# Substitutions in an antibody Fv against an oxalate-binding protein

The target was an oxalate-binding protein from a BD1-7 clade bacterium: MKKLNIYADSTEAINGTDNTQWSALFDHEPLANVARIRLQPGIVQDRHFHRNGADIFIIIEGQGRLIYGDVSTKTEALVEEKSLEVARGDVYFIDPFQMHALENTGKNDLVWLNIAPGDHADIDCVYMR

The starting Fv comprised these heavy and light variable domains: VH: QVQLLESGGGLVQPGGSLRLSCAASGFRVIDSAMSWVRQAPGKGLEWVSGINDIDDSTYYADSVKGRFTISRDNSKNTLYLQMNSLRAEDTAVYYCARVSRYGGGPLYTGYWGQGTLVTVSS VL: QSVLTQPPSASGTPGQRVTISCSGSSSNTEGYVISWYQQLPGTAPKLLIYKNSKRPSGVPDRFSGSKSGTSASLAISGLQSEDEADYYCSAYDYSTSRFVFGGGTKLTVL

In silico complex, binder last:
Amino acid sequence: MKKLNIYADSTEAINGTDNTQWSALFDHEPLANVARIRLQPGIVQDRHFHRNGADIFIIIEGQGRLIYGDVSTKTEALVEEKSLEVARGDVYFIDPFQMHALENTGKNDLVWLNIAPGDHADIDCVYMR
Amino acid sequence: QVQLLESGGGLVQPGGSLRLSCAASGFRVIDSAMSWVRQAPGKGLEWVSGINDIDDSTYYADSVKGRFTISRDNSKNTLYLQMNSLRAEDTAVYYCARVSRYGGGPLYTGYWGQGTLVTVSS
Amino acid sequence: QSVLTQPPSASGTPGQRVTISCSGSSSNTEGYVISWYQQLPGTAPKLLIYKNSKRPSGVPDRFSGSKSGTSASLAISGLQSEDEADYYCSAYDYSTSRFVFGGGTKLTVL
């Protein structure tokens, strides 16, 4: 049995290329990994999608804008881009071939949980070009 | 299954040029950060160059900067290392490697090829 | 010289526990995430430990890694003759966008 508090001091944070910082809370392969992810004010993630498995996102601090849209399974091109506001307490799912990126529209860090297959942080992460 | 197969090594004179190839299978090179790591005879591992999968930015060790160029041909699923102005100290086994990430950033070297020998000698 | 310093050699007898250190040269290395590679004679390196302490599938649990501050350690319990190899620690340095490798440790099984 493993227990962590998502608000406790984390272990080492790993930098993303888009000013995200990732704290691995659980590595529970092959079931799922849980990460706490932090994005600085005014920053937007790089747009991306996954080919397999879903992501669950839980917004735990701050407010932002979710950028999303369907990706063609044949061409891997974005079909349409939409956005909606997200805030603390929101939960959403991203399915395979759904582009997504979070933008921090607030003045403080935007912080969320990501629950997903472990390879979504690595080999099954396709950036829009 | 991830596989990496280097080729293009051989004997070359100082000041010469050589292009190494790394044929990849089991993953797409466009979707992965990749690197070259070398090992001089009887010596340790030295990271040489990398290319990321987000914006294709390239990075080089100081010892090779300006002389070596990393690139890839995504239609052939192949990574390259163009080596120019070769020196005796570039003599090494050159490994192609797939870099594993966490959260978009590089973290460790998950997969290695078997290497190709480059010998720079007059 | 190296940002990550390893002893050049280590030794042990079959059945014993051996540790190999990997020391960072500055406070910048406190944030490093350490991976370890085993290189058997005449072969390519292979991933042994990642994320400081995780084992990939197929690596025996007698191999373990740890990190505290700027120091990391690879431990091999129940030492076997096939563990005779070179061992390298490594990390990605985000400030330079480069991987760094320790100088390597030659492990001899007596």
């Amino acid at each position: 049995m493993k227990k962590l508090n998502i608000y406790a001091d984390s272990t080492e944070a790993i930098n993303g290329t888009d000013n995200t910082q990732w704290s691995a809370l659980f590595d529970h392969e092959p079931l799922a990994n849980v990460a706490r992810i932090r994005l600085q004010p005014g920053i937007v993630q790089d747009r991306h999608f996954h080919r397999n498995g879903a992501d669950i996102f839980i917004i735990i601090e701050g407010q932002g804008r979710l950028i999303y849209g369907d990706v063609s399974t044949k061409t891997e091109a974005l079909v349409e881009e939409k956005s909606l506001e997200v805030a603390r307490g929101d939960v959403y799912f991203i399915d395979p071939f759904q582009m997504h990126a979070l933008e921090n529209t607030g003045k403080n860090d935007l912080v969320w949980l990501n629950i997903a297959p472990g390879d979504h942080a690595d080999i099954d992460c396709v950036y829009m070009r | 299954q991830v596989q990496l197969l280097e080729s293009g090594g051989g004997l070359v004179q100082p000041g010469g040029s050589l292009r190494l190839s790394c044929a990849a299978s089991g993953f797409r090179v466009i979707d992965s950060a990749m690197s070259w790591v070398r090992q001089a005879p009887g010596k340790g591992l030295e990271w040489v160059s990398g290319i990321n999968d987000i914006d294709d930015s390239t990075y080089y060790a100081d010892s090779v900067k300006g002389r070596f160029t990393i690139s890839r041909d995504n239609s052939k699923n192949t990574l390259y290392l163009q080596m120019n102005s070769l020196r005796a100290e570039d003599t090494a086994v050159y490994y192609c490697a797939r870099v594993s990430r966490y959260g978009g950033g590089p973290l460790y070297t998950g997969y290695w090829g078997q290497g190709t020998l480059v010998t720079v000698s007059s | 010289q190296s940002v990550l310093t390893q002893p050049p050699s280590a030794s042990g007898t079959p059945g014993q526990r051996v540790t190999i250190s990997c020391s960072g040269s500055s406070s910048n290395t406190e944030g490093y995430v350490i991976s370890w590679y085993q290189q058997l004679p005449g072969t390519a390196p292979k991933l042994l430990i990642y994320k400081n302490s995780k084992r990939p599938s197929g690596v025996p649990d007698r191999f373990s890694g740890s990190k505290s501050g700027t120091s990391a350690s690879l431990a091999i319990s129940g030492l076997q003759s096939e563990d005779e190899a070179d061992y390298y620690c490594s990390a990605y340095d985000y400030s330079t966008s480069r991987f760094v490798f320790g100088g390597g440790t030659k492990l001899t099984v007596l």

The site joined a largely hydrophobic patch of the target (Ile14, Trp22, Ala24, Ala121) to its C-terminal stretch, Asp122 to Arg129. Heavy CDR-H3 lay across the patch, CDR-H1 reached target Arg51, and CDR-H2 met the C-terminus, while the light chain sat near target Glu12 to Asn15. Numbering is sequential along each chain. All structures and binding outcomes here were predicted computationally, not measured.

## Heavy R28Y, G103Y, G104S and light K51Y

Heavy Arg28 paired with target Glu76 but sat near the like-charged Arg51. In CDR-H3, Gly103 made a backbone hydrogen bond to target Ala121 and Gly104 only grazed the surface. Light Lys51 had no lasting contact. Predicted binding improved, and this mutant became the incumbent.

In a shifted pose, heavy Tyr103 kept the backbone bond, packed against target Trp22, His120, Ala121 and Cys125, and hydrogen-bonded to Asn114. Heavy Ser104 bonded to target Thr17, Asp18, Thr20, Trp22 and Tyr127. Heavy Tyr28 rested on target Arg51, and light Tyr51 on target Ile14. Added packing, new hydrogen bonds and less repulsion may all have contributed.

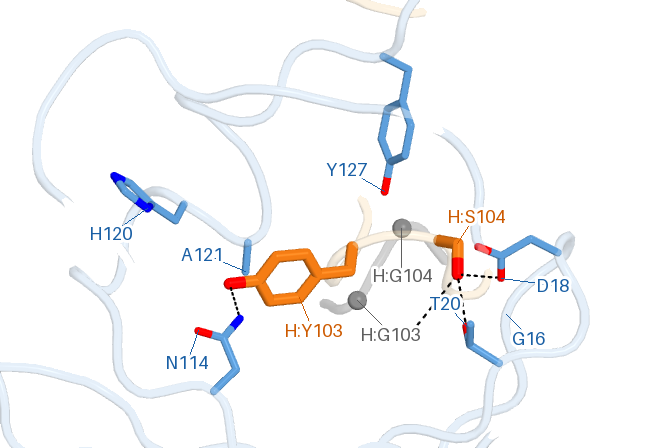
Heavy G103Y and G104S near target Asp18, Thr20, Asn114 and His120, with old side chains gray, new ones orange and target residues blue. Each close-up shows one of several predicted models, with close polar atoms joined by dashes; the discussion ignores those that don't recur across predictions.

## Heavy D31T, D55E and D56M

Heavy Asp31 formed a salt bridge with target Arg51 and leaned on Val126, while heavy Asp55 and Asp56 had no steady partners. This mutant was predicted to bind far worse than the incumbent.

No reliable pose emerged. Threonine cannot supply the charge that paired with target Arg51, which is a plausible but unisolated cause.

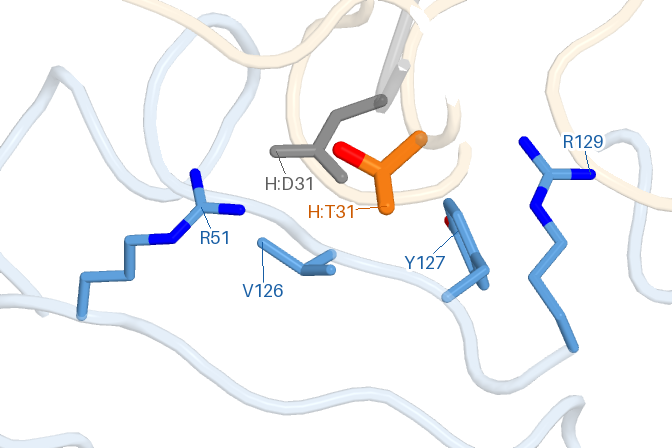
Heavy D31T with target Arg51, Val126, Tyr127 and Arg129.

## Heavy Y28N, S100Q and S104E

Heavy Tyr28 covered target Arg51, heavy Ser100 bonded to target Asp122, and heavy Ser104 held the polar network around target Asp18. Engineered into the incumbent, these substitutions loosened predicted binding.

The pose moved. Heavy Glu104 bonded instead to target His48 and His100, heavy Asn28 scarcely reached target Arg51, and heavy Arg98 lost its salt bridge to target Asp122. A long acid probably suited the serine's place beside Asp18 poorly.

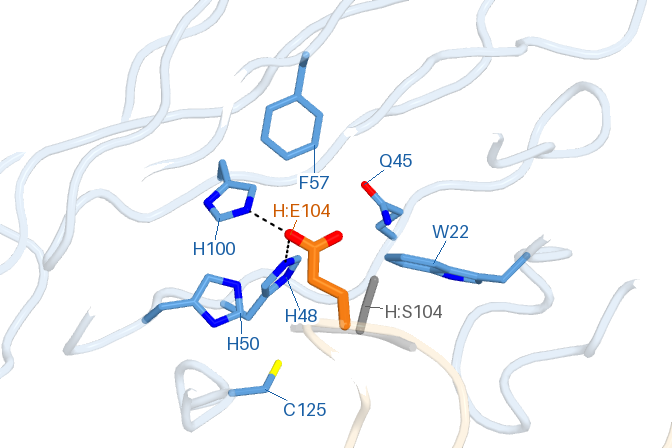
Heavy S104E near target Trp22, His48 and His100, with the old binder laid onto the new pose.

## Heavy Y103F, S104G and Y111E

Heavy Tyr103 bonded to target Asn114, heavy Ser104 to target Asp18 and Thr20, and heavy Tyr111 lay against target Ile123. For this mutant, the modelled interface bound far worse.

It could not be placed with confidence. Removing the hydroxyls at heavy 103 and 104 may have cost hydrogen bonds, and glutamate is a poor partner for isoleucine.

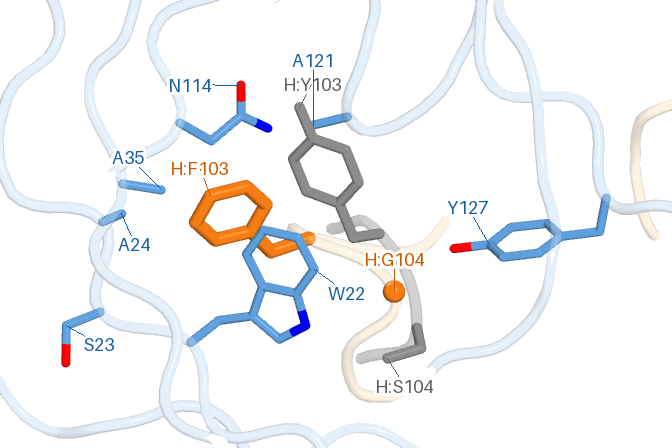
Heavy Y103F and S104G, laid onto the earlier pose, near target Trp22, Asn114 and Tyr127.

## Heavy D53Y, D55E and Y103R

Heavy Asp53 made a backbone hydrogen bond to target Arg129, heavy Asp55 was free, and heavy Tyr103 nestled against target Trp22 and His120. The takeaway was a steep fall in predicted binding.

There was no dependable pose to inspect, but a flexible, charged arginine would likely replace the packed ring badly.

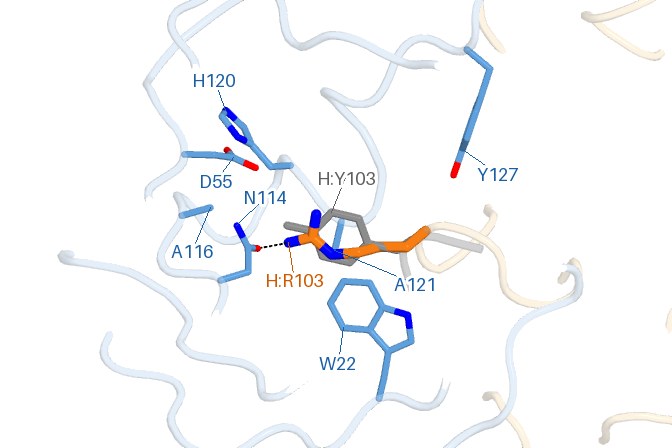
Heavy Y103R among target Trp22, Asp55, Asn114 and His120.

## Heavy D53R, I54W and R98L

Heavy Asp53 bonded to target Arg129, which heavy Ile54 only brushed. Heavy Arg98, at the base of CDR-H3, paired with target Asp122 and touched Ile123. The mutant bound far worse in the prediction.

Its pose was uncertain. Losing the salt bridge could explain this, as could the added bulk in CDR-H2.

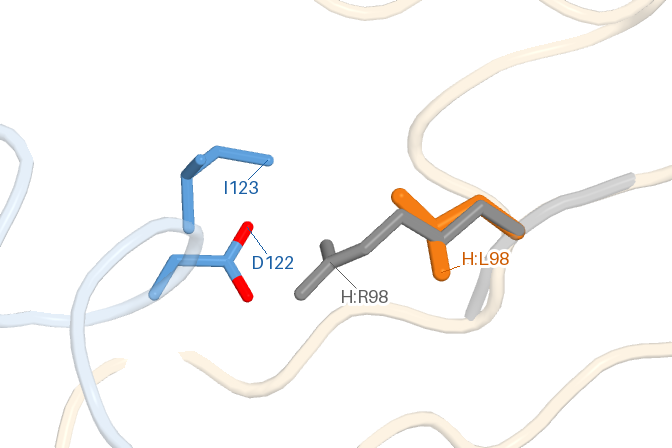
Heavy R98L, laid onto the earlier pose, beside target Asp122 and Ile123.

## Heavy G26M, D31W, Y102W and S104M

Heavy Gly26 skimmed target Ile123, and heavy Asp31 paired with target Arg51. Heavy Tyr102 covered target Trp22, Ala24 and Ala121, near the heavy Ser104 network. Built into the incumbent, the substitutions greatly weakened computed binding.

No convincing complex formed. Every side chain grew, so crowding probably compounded the loss of polar partners.

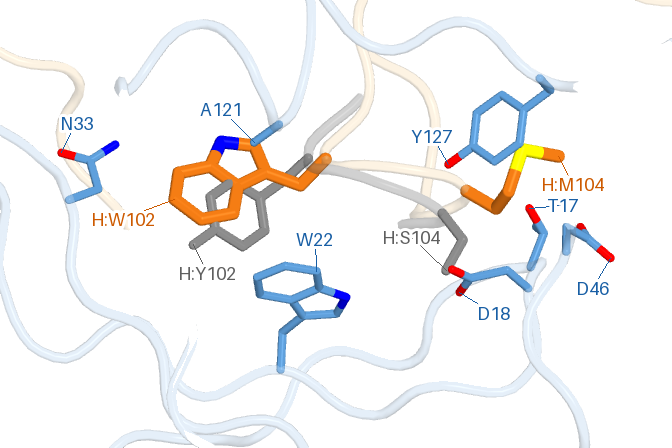
Heavy S104M and Y102W near target Thr17, Asp18, Trp22 and Ala121.

## Heavy D53Q, D56S, R101Y and light Y94F

Heavy Asp53 bonded to target Arg129, and heavy Asp56 was unengaged. Heavy Arg101 contacted target Asp122 and Tyr127, and light Tyr94 lay on target Thr17. Here the interface was predicted to bind much worse.

Heavy Gln53 traded its bond for packing on target Tyr127, and heavy Tyr103 left target Cys125. Yet heavy Tyr101 and light Phe94 both gained packing, so the contacts do not readily explain so large a loss.

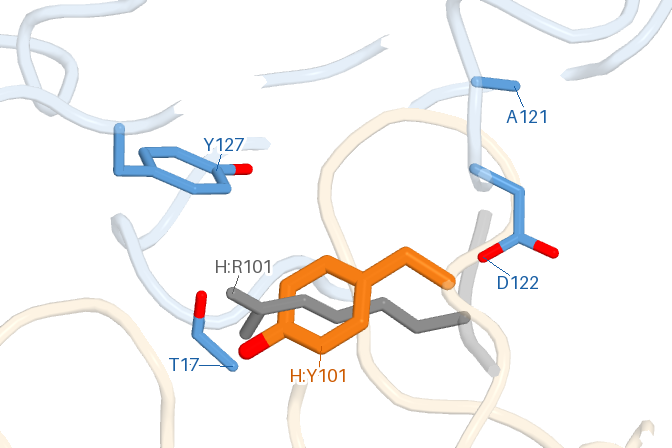
Heavy R101Y with target Thr17, Ala121, Asp122 and Tyr127.

## Heavy G105A and light T29S, N52K

Heavy Gly105 grazed target Ile14 to Gly16, and neither light Thr29 nor light Asn52 held a steady contact. The upshot was better predicted binding, making this the new incumbent.

Light Lys52, in CDR-L2, formed a salt bridge with target Glu12, the most visible candidate for the gain. Heavy Ala105 still made only glancing contact, though it may have stiffened the loop, and light Ser29 stayed unengaged.

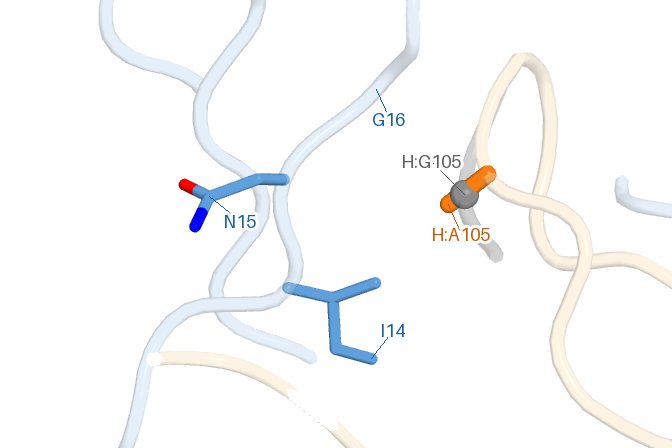
Heavy G105A beside target Ile14, Asn15 and Gly16.

## Heavy Y28R, Y103G and light K52N

These reversions removed heavy Tyr28 from target Arg51, heavy Tyr103 from target Trp22, Asn114 and His120, and light Lys52 from target Glu12. The mutant was expected to bind worse than the incumbent.

Heavy Gly103 kept only the backbone bond to target Ala121. Heavy Arg28 regained target Glu76 but again faced Arg51, and light Asn52 offered target Glu12 a hydrogen bond in place of a salt bridge. These changes probably shared the cost.

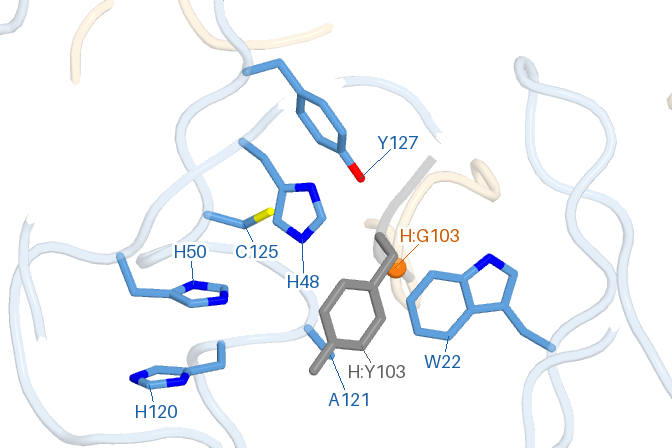
Heavy Y103G near target Trp22, His120, Ala121 and Tyr127.

## Heavy Y102M, S104T and light G31E

Heavy Tyr102 spanned target Ile14, Trp22, Ala24 and Ala121, and heavy Ser104 bonded to target Thr17, Asp18 and Thr20. Light Gly31 brushed target Ala13 and Asn15. Introduced into the incumbent, the substitutions sharply loosened modelled binding.

Heavy Met102 lost target Ile14 and Ala24, heavy Thr104 lost the bond to target Thr20, and light Glu31 found no partner. Shape seemed to matter here, beyond simply remaining hydrophobic or keeping a hydroxyl.

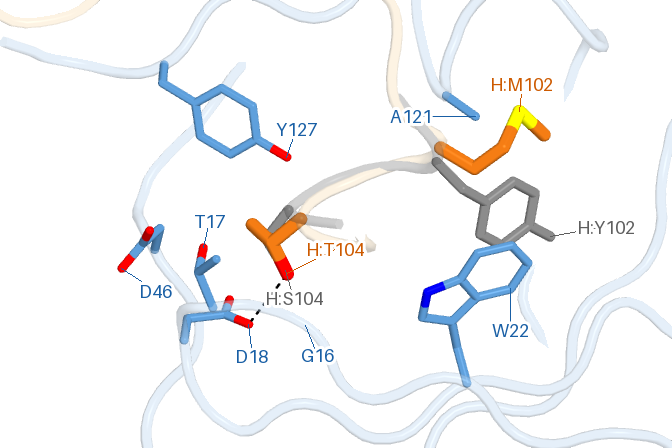
Heavy S104T and Y102M near target Thr17, Asp18, Trp22 and Ala121.

## Heavy D31E, Y102T and light G31D, K54H

Heavy Asp31 paired with target Arg51, and heavy Tyr102 covered the hydrophobic patch. Light Gly31 was peripheral, while light Lys54 paired with target Asp27. For this mutant, the computed interface bound far worse.

The pose shifted. Heavy Glu31 kept its salt bridge, but heavy Thr102 hardly reached the patch, light His54 lost the charge pair, and light Asp31 made no lasting contact. The missing ring and salt bridge were the likelier causes.

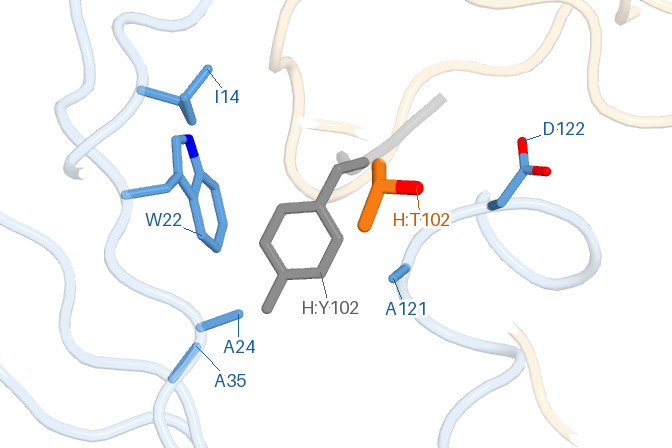
Heavy Y102T with target Ile14, Trp22, Ala24 and Ala121.

## Heavy S100R, Y102H and light Y94G

Heavy Ser100 bonded to target Asp122, heavy Tyr102 lay on the patch, and light Tyr94 packed against target Asn15 and bonded to its backbone. Predicted binding deteriorated severely.

No trustworthy pose resulted. Shrinking both tyrosines probably sacrificed packing, and arginine may have been too large for the serine's place.

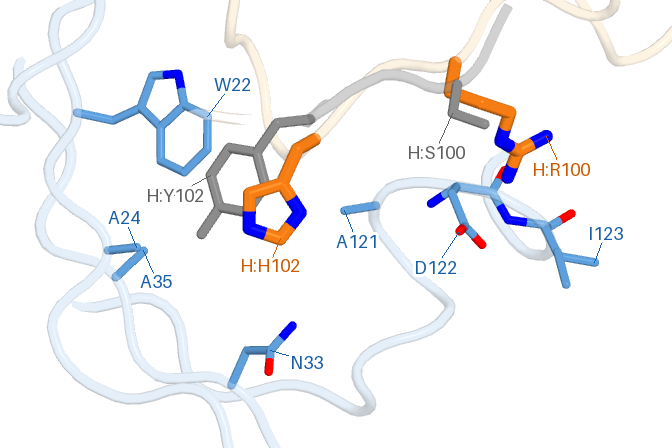
Heavy Y102H and S100R near target Trp22, Ala24, Ala121 and Asp122.

## Heavy D53N, D56R and light S53T

Heavy Asp53 made its backbone bond to target Arg129, while heavy Asp56 and light Ser53 had no stable contacts. This mutant was predicted to bind better and replaced the incumbent.

Heavy Asn53 lost that bond, heavy Arg56 packed against target Arg129 despite their like charges, and light Thr53 remained free. Arginines can stack, but these contacts do not clearly account for the gain.

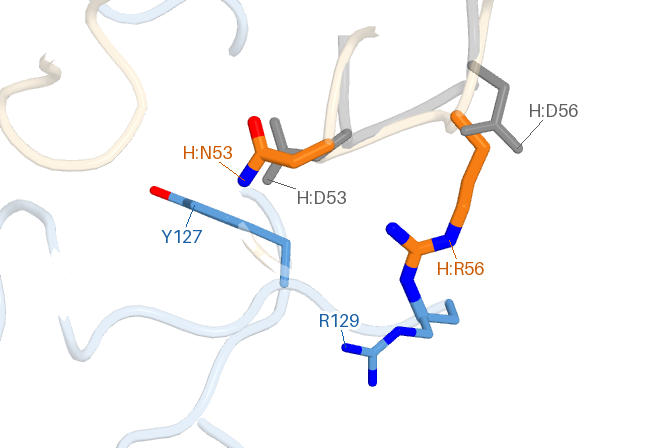
Heavy D53N and D56R beside target Tyr127 and Arg129.

## The final design and what the target favored

That last mutant was the best overall: VH: QVQLLESGGGLVQPGGSLRLSCAASGFYVIDSAMSWVRQAPGKGLEWVSGINNIDRSTYYADSVKGRFTISRDNSKNTLYLQMNSLRAEDTAVYYCARVSRYYSAPLYTGYWGQGTLVTVSS VL: QSVLTQPPSASGTPGQRVTISCSGSSSNSEGYVISWYQQLPGTAPKLLIYYKTKRPSGVPDRFSGSKSGTSASLAISGLQSEDEADYYCSAYDYSTSRFVFGGGTKLTVL

It carried heavy R28Y, D53N, D56R, G103Y, G104S and G105A, with light T29S, K51Y, N52K and S53T. It was predicted to bind far better than the start, with moderate confidence in the interface.

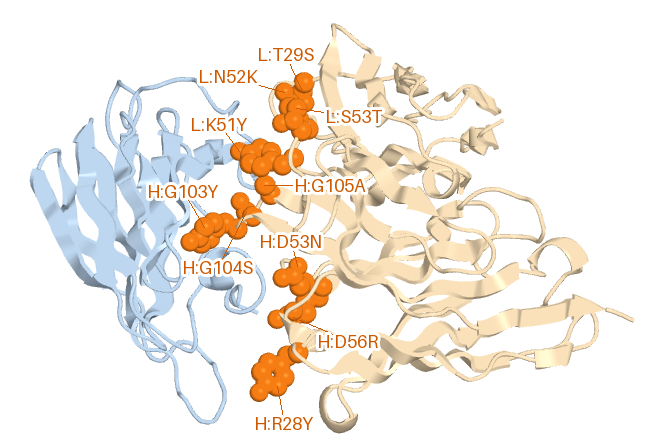
The final complex, with the target pale blue, the binder pale orange and side chains that differ from the start as orange spheres.

Because substitutions always came in groups, preferences at single positions remain inferences. The predictions favored an interface centered on heavy CDR-H3: tyrosine at 102 over the hydrophobic patch, tyrosine at 103 against target Trp22, His120 and Asn114, and a small serine at 104 bonding to target Asp18 and Thr20.

Around that center they favored salt bridges from heavy Asp31, heavy Arg98 and light Lys52 to target Arg51, Asp122 and Glu12, respectively, with tyrosine packing at heavy 28, light 51 and light 94. Heavy CDR-H2 accepted some change. The predictions argued against replacing either central tyrosine, enlarging or removing the heavy Ser104 side chain, or giving up the flanking charge pairs.